# Mutating a nanobody against a bacterial SRPBCC domain-containing protein

Target sequence: MKVVEVRRTIDAPPGKVWAILTDAKALQSSRLGITRIEGDIAPGSRFKLWAEVSPDRAFSLRVAECEANRHMVWEGGMPLGLFTGRRHYHLTPAGGGTELHIREEFTGLLSGLIWKSMPDLNPAFNQMADGVKRLAEGGRVEP

Starting nanobody, numbered sequentially along the chain: QVQLVESGGGLVQPGRSLRLSCAASGYTIRNSPIAWYRQAPGKQRELVASILTESLTVYADSVKGRFTISRDNGKNTVYLQMNSLKPEDTAVYYCNVDTFQYWGQGTQVTVSS

Folding the sequences together gives this model.
Amino acid sequence: MKVVEVRRTIDAPPGKVWAILTDAKALQSSRLGITRIEGDIAPGSRFKLWAEVSPDRAFSLRVAECEANRHMVWEGGMPLGLFTGRRHYHLTPAGGGTELHIREEFTGLLSGLIWKSMPDLNPAFNQMADGVKRLAEGGRVEP
Amino acid sequence: QVQLVESGGGLVQPGRSLRLSCAASGYTIRNSPIAWYRQAPGKQRELVASILTESLTVYADSVKGRFTISRDNGKNTVYLQMNSLKPEDTAVYYCNVDTFQYWGQGTQVTVSS
């Protein structure tokens, strides 16, 4: 099993972070490493996502688990147990803010081969986490 | 509505070649993952070949060096060139586009004397 993960402390309540993570329009327009989303990010829904690292290829994803303001899983890959990516979003209240934990697990018969062919995902994960933090905290300071 | 229509199967002698085609309509295959799967009688469906990304093409060990997956974006068609066919390649072959999403109905390939 291969794993990529990132954590951020966000000075905003979990509900605000959750609203960003489930808002396809916000995710597409905010320099999070996501260029396009087709479909809704809602319990049990399927959607397509395009990333900056592979702008011409859609990733077909499912919202496999969804507990509002706490936890969501995006699941994708190949059928027949060949390859599965599961991206967990965990929101934990921390004072008046939120600890965001994004963790993706890669499993399946081809996971080792596919992992070796993938670019380093840490920059993309940091980019997304930083962007979610920025949006949740209200954006830039006034000039 | 998306449809995938496979063709090119048939009965051939061992050592011969076949080229399978999969014409897509209602969906543009450009830059999508494409794959061929097969299912022999009494067996589980298995991956034969897939183009997952521009830099990652995978083949089942049993077909490496003999089969080649490709696409023609202009014709919106996926191909499987099958050379040096063996009796164990006998199966129904299924085209797949966009990983889980779209499957063809299958085309029979029979390799027998």

All structures and binding outcomes here are computed predictions, not measurements.

## Round 1

Mutating the nanobody from L to I at position 56 and T to I at position 99 gives a design that ranks far worse than the start, with no reliable pose. In CDR2, L56 lies against the target's helical residues I114 and S117, while T99 in CDR3 hydrogen-bonds to the target's G77 backbone. Either new side chain might fit poorly.

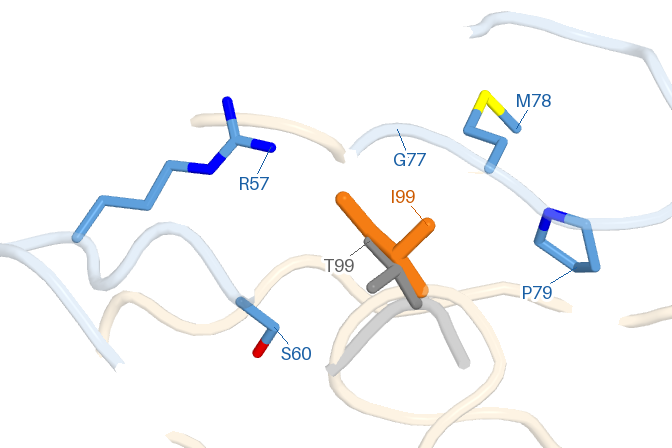
T to I at position 99, overlaid on the earlier pose near target G77, M78 and P79, with the old side chain gray, the new orange and target residues blue. Each close-up shows one of several predicted models, with close polar atoms joined by dashes; a bond that most other predictions lack is treated as absent in the text.

## Round 2

With Y to H at position 27 and T to V at position 53, the design ranks far worse and cannot be placed confidently. Y27 in CDR1 only grazes target K48, as T53 in CDR2 does target R57. Such light contacts do not explain the result, and the starting design remains the current lead.

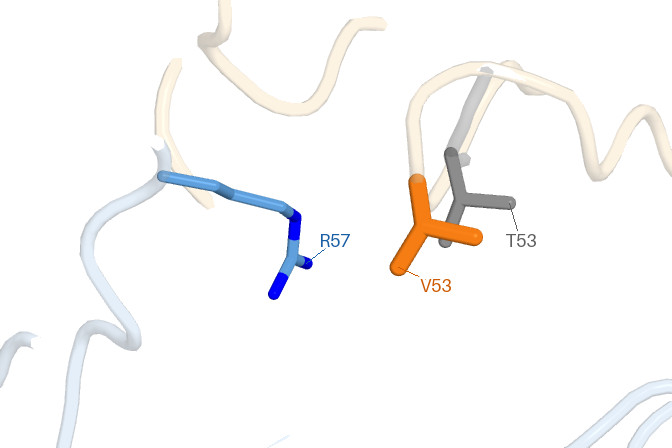
T to V at position 53, beside target R57.

## Round 3

Combining L to P at position 56, D to G at position 98 and F to W at position 100 ranks far worse, without a dependable pose. Glycine cannot provide D98's salt bridge to target K48 or its hydrogen bond to S60. Proline constrains CDR2, and tryptophan adds bulk where F100 rests on target G77, M78 and P79. Any of these could contribute.

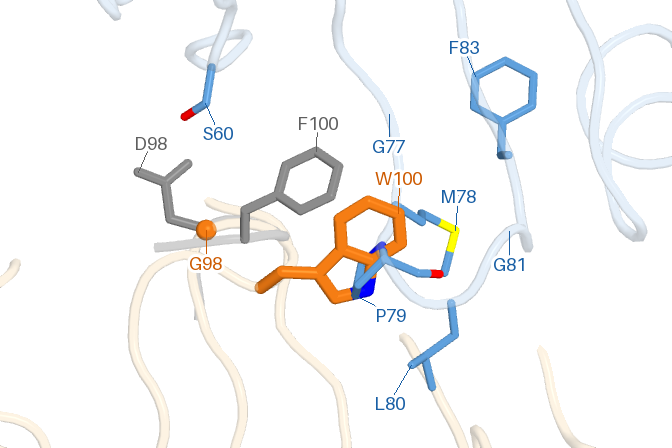
F to W at position 100 and D to G at position 98, overlaid on the earlier pose near target S60 and G77 to P79.

## Round 4

N to D at position 31, L to I at position 52 and F to L at position 100 together rank better, becoming the current lead. Where N31 rests on target D56, D31 also contacts R57, hydrogen-bonds to W50 and pairs backbones with A58. I52 preserves leucine's backbone hydrogen bond to target R57 and its packing on M78 and I114. L100 has no lasting contact. Better CDR1 anchoring is a plausible benefit, though this round cannot apportion the credit.

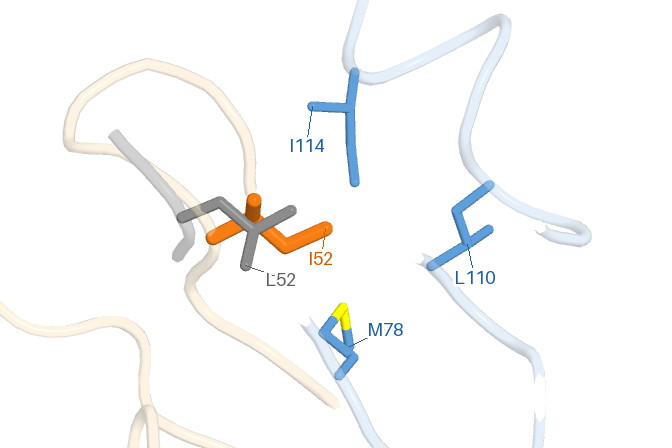
L to I at position 52, among target M78, L110 and I114.

## Round 5

The pairing of I to V at position 52 and N to Q at position 96 ranks worse than the current lead. V52, a carbon smaller, keeps target I114 but loses M78 and the backbone hydrogen bond to R57. Q96 gives up a faint CDR3 contact with target P79. The losses at 52 seem the likelier cause.

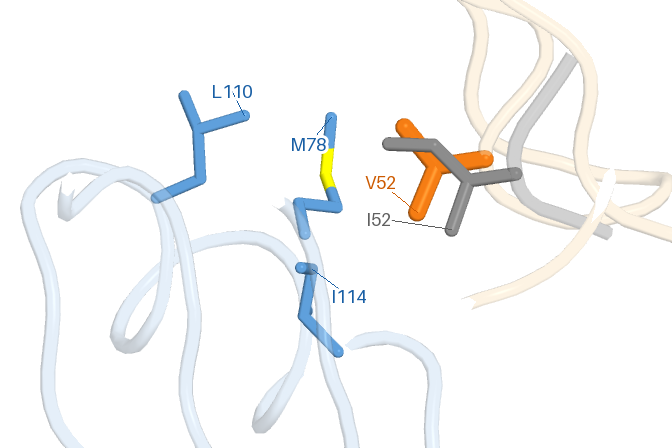
I to V at position 52, with target M78, L110 and I114.

## Round 6

Next come S to R at position 32, I to V at position 52 and L to I at position 100. The variant ranks far worse and has no trustworthy pose. S32 sits just within reach of target K48, so arginine could bring crowding and charge repulsion, perhaps compounding poorer packing by valine.

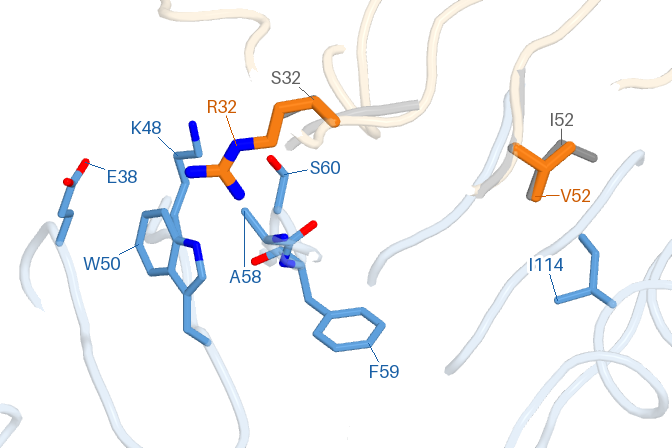
I to V at position 52 and S to R at position 32, overlaid on the earlier pose with target K48, W50 and I114.

## Round 7

On its own, P to Q at position 33 ranks better and joins the current lead. P33 packs against target R57, whereas Q33 reaches M78. New contacts also appear elsewhere: nanobody S32 hydrogen-bonds to target K48, E54 meets target D56, and D98 packs against target S60. Releasing proline's backbone constraint may let CDR1 settle more favorably.

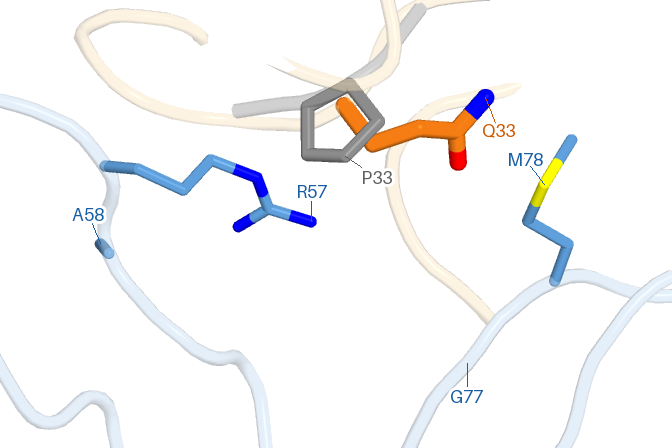
P to Q at position 33, near target R57 and M78.

## Round 8

Reverting I to L at position 52 ranks far worse. Both isomers hydrogen-bond through the backbone to target R57 and pack on M78 and I114, so their own contacts do not explain the gap. Nanobody Q33 gains a hydrogen bond to R57, but D31 loses packing on target A58 and T99 on M78. Side-chain shape here may influence how the other loops sit; isoleucine stays.

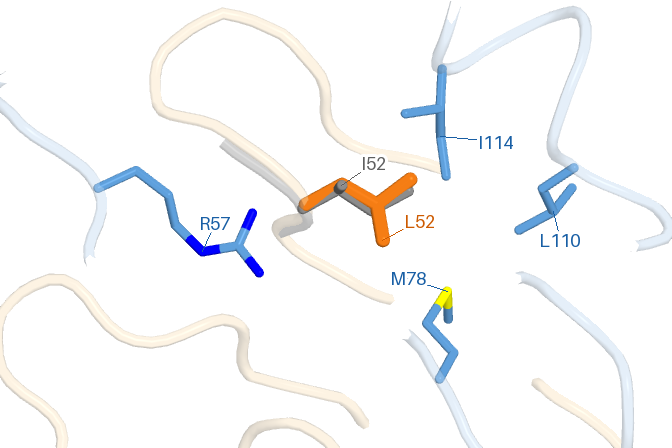
I to L at position 52, with target R57, M78, L110 and I114.

## Round 9

A single mutation, L to S at position 56, ranks worse. Leucine covers L113, I114 and S117 on the target helix, while serine only brushes S117, and nanobody I52 also loses target M78. The small polar side chain probably leaves this largely hydrophobic patch poorly covered.

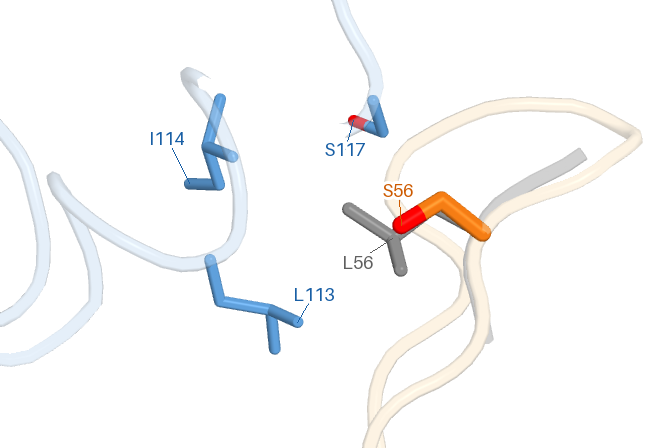
L to S at position 56, facing target L113, I114 and S117.

## Round 10

With L to P at position 56 and N to F at position 96, the design ranks far worse. The pose shifts: P56 loses the helix, and F96 packs on target M78 and P79. Nanobody D31 and Y37 gain hydrogen bonds to target R57 and P79, respectively, but CDR1 loses those from Y27 to target S60, T28 to K48 and D31 to W50. The new contacts apparently cannot compensate.

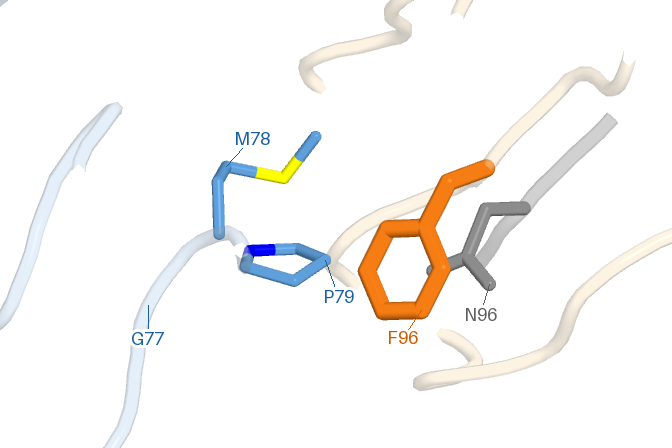
N to F at position 96, beside target G77, M78 and P79.

## Round 11

R to S at position 30, L to Y at position 56 and N to S at position 96 rank far worse together, leaving the pose uncertain. R30 and N96 only skim target K48 and P79. Suspicion therefore falls on tyrosine, which may not fit the helix as leucine does, although it is not tested alone.

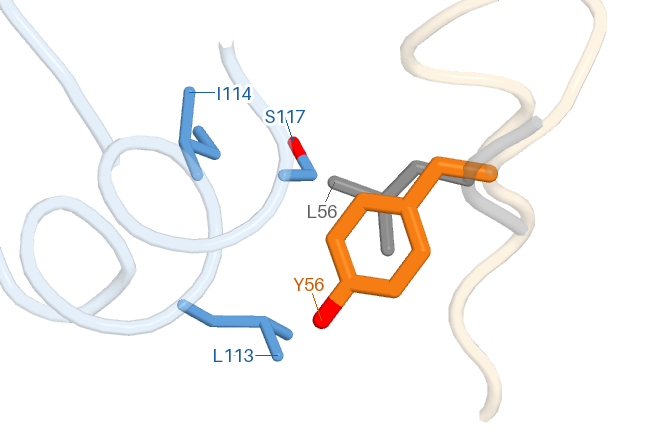
L to Y at position 56, overlaid on the earlier pose against target L113, I114 and S117.

## Round 12

Mutating T to S at position 53 and T to G at position 99 ranks better, and both carry into the current lead. S53 grazes target R57 just as threonine does. G99 retains only light contact with target G77, M78 and P79, giving up T99's packing and its backbone hydrogen bond to G77. The contacts do not account for the improvement; smaller residues might relieve strain in the loops.

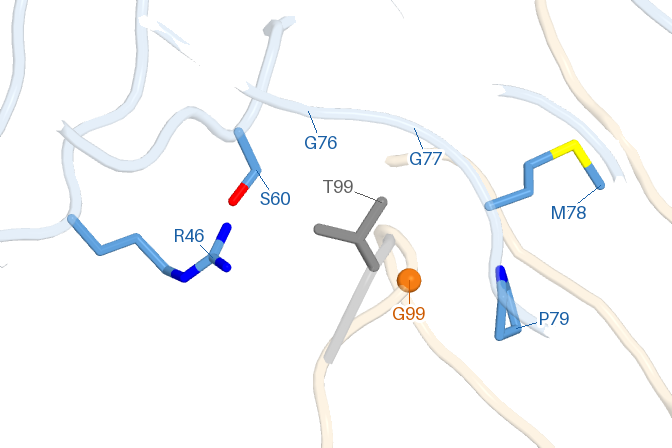
T to G at position 99, alongside target G76 to P79.

## Round 13

The combination of Y to S at position 27, R to Y at position 30 and S to T at position 55 ranks worse. In the current lead, Y27 packs on target K48 and hydrogen-bonds to S60; serine manages only a glancing contact with K48. Y30 makes no persistent contact, and position 55 still just brushes target S117. Nanobody D98 gains a salt bridge to K48, seemingly too little to offset losing Y27.

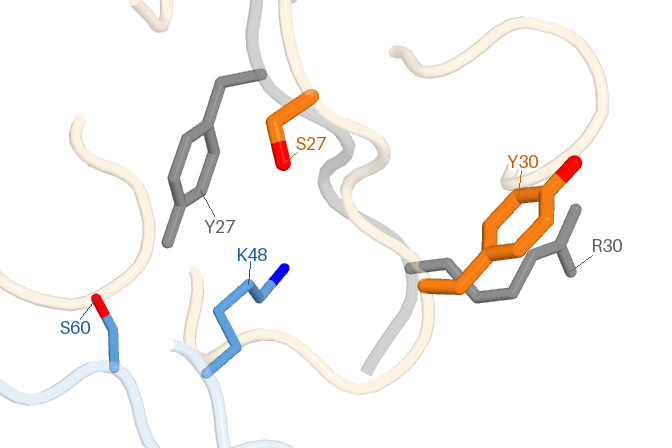
Y to S at position 27 and R to Y at position 30, near target K48 and S60.

## Round 14

Here the mutations are Y to S at position 27, D to R at position 31 and D to G at position 98, and the design ranks far worse. It adopts a different pose, with S27 and R31 making no stable contact and G98 grazing target G138. Removing side chains that engage target K48, W50 and S60 together probably undoes the anchoring.

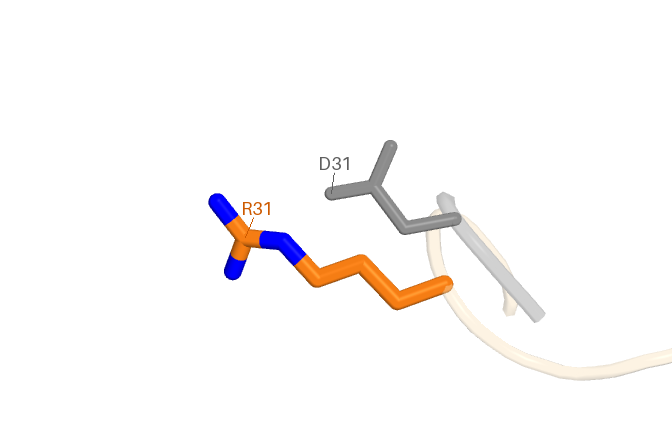
D to R at position 31, with the old nanobody overlaid on the new pose and no target residue close enough to draw.

## Round 15

A design carrying L to I at position 56, V to Q at position 58 and L to Y at position 100 ranks far worse, with no convincing placement. Nanobody L56 and, lightly, V58 face the target helix, while L100 rests on target R46 in the current lead. Altered branching and added polarity may spoil the helix contact, but tyrosine could also contribute.

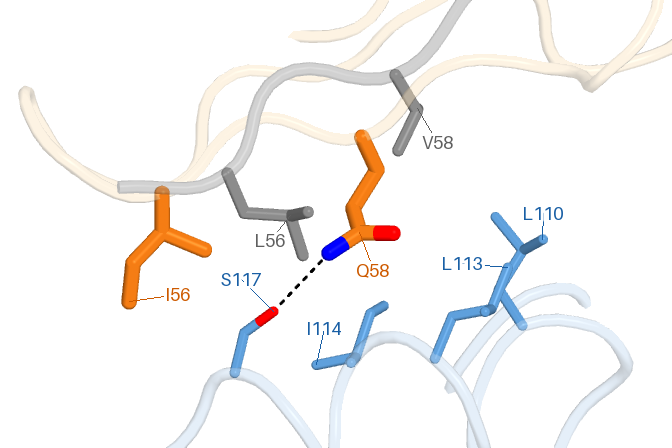
L to I at position 56 and V to Q at position 58, by target L110, L113, I114 and S117.

## Round 16

Introducing D to N at position 31, S to N at position 32 and D to N at position 98 ranks far worse. N31 loses its hydrogen bonds to target W50 and A58. N32 trades target K48 for D56 and R57, and N98 moves from target S60 to R57 and A58. Nanobody Y27 and T28 also lose their K48 contacts. The rearranged hydrogen bonds appear to be poor substitutes.

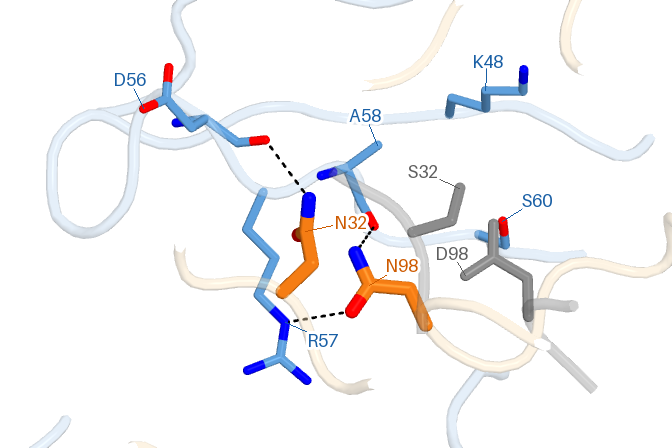
D to N at position 98 and S to N at position 32, among target K48, D56, R57, A58 and S60.

## Round 17

R to K at position 30, D to G at position 31 and I to F at position 52 rank about level with the current lead, which is retained. G31 keeps only the backbone pairing with target A58, while K30 and S32 lose touch with target K48. F52 preserves isoleucine's contacts and also reaches target F83. That extra aromatic packing may balance the CDR1 losses.

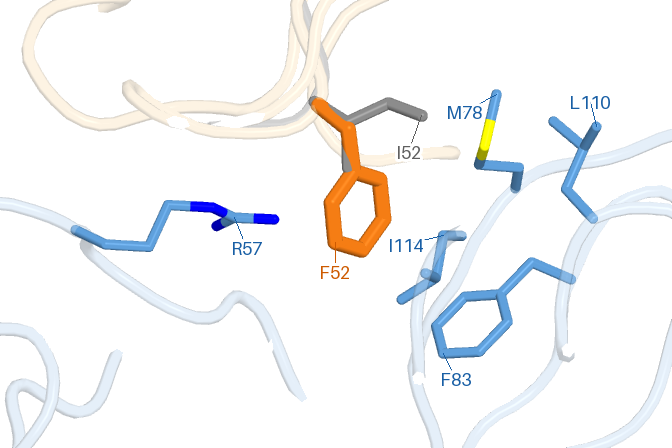
I to F at position 52, with target R57, M78, F83, L110 and I114.

## Round 18

Restoring two starting residues, Q to P at position 33 and L to F at position 100, ranks worse. P33 returns from target M78 to R57, and F100 leaves R46 for G77, M78 and P79. Nanobody D98 gains a hydrogen bond to target S60, but Y27 loses its bond to S60, and T28 and S32 lose theirs to K48. This fits the idea that proline hinders CDR1, though phenylalanine may share responsibility.

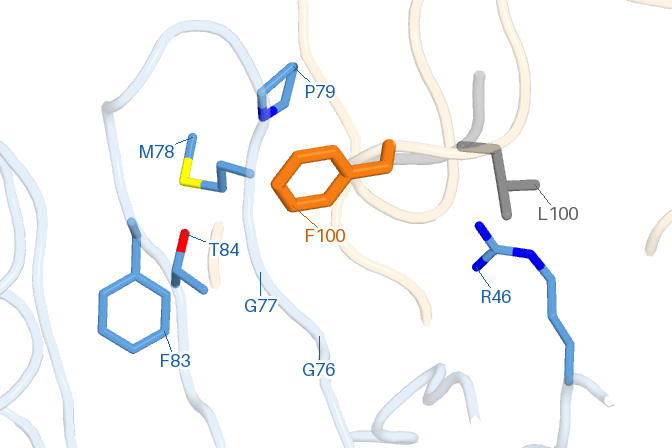
L to F at position 100, near target R46 and G76 to P79.

## What the predictions favor

The best design comes from round 12. It ranks far better than the start, has a confidently predicted interface, and carries D31, Q33, I52, S53, G99 and L100.

Final sequence: QVQLVESGGGLVQPGRSLRLSCAASGYTIRDSQIAWYRQAPGKQRELVASIISESLTVYADSVKGRFTISRDNGKNTVYLQMNSLKPEDTAVYYCNVDGLQYWGQGTQVTVSS

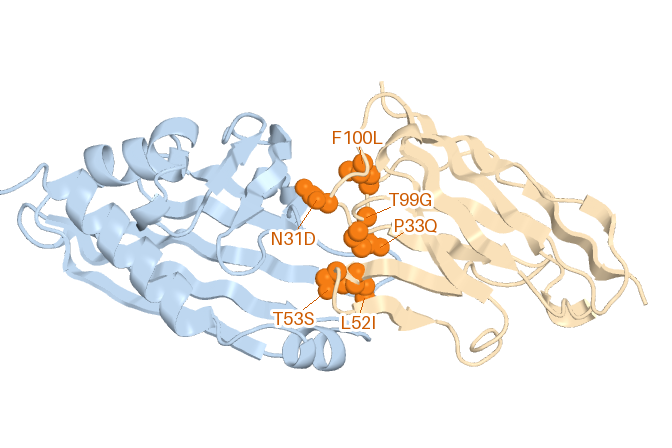
The final complex, with the target pale blue, the nanobody pale orange and side chains differing from the start as orange spheres.

Against the target's strands and adjoining loop, the predictions favor a hydrogen-bonding CDR1: aromatic Y27 at K48 and S60, the T28 backbone and small polar S32 at K48, and D31 at W50 and A58. Glutamine, reaching target M78, is preferred to proline at 33.

CDR2 needs well-fitted hydrophobic side chains. Isoleucine at 52 bridges target M78 and I114; leucine fares much worse, while phenylalanine remains a possibility. Leucine at 56 covers the target helix, and every variant replacing it ranks worse, although only serine is tested alone.

Framework residues Y37, R45, L47 and W103, never mutated, pack against the target's P79 to L82 loop. In CDR3, the favored combination is D98 against target S60, a small G99, and L100 against target R46, though none is isolated.

The predictions argue against arginine at 31 or 32, on evidence from combined mutations, and against trading away the CDR1 hydrogen bonds or helix packing simply to gain contacts elsewhere.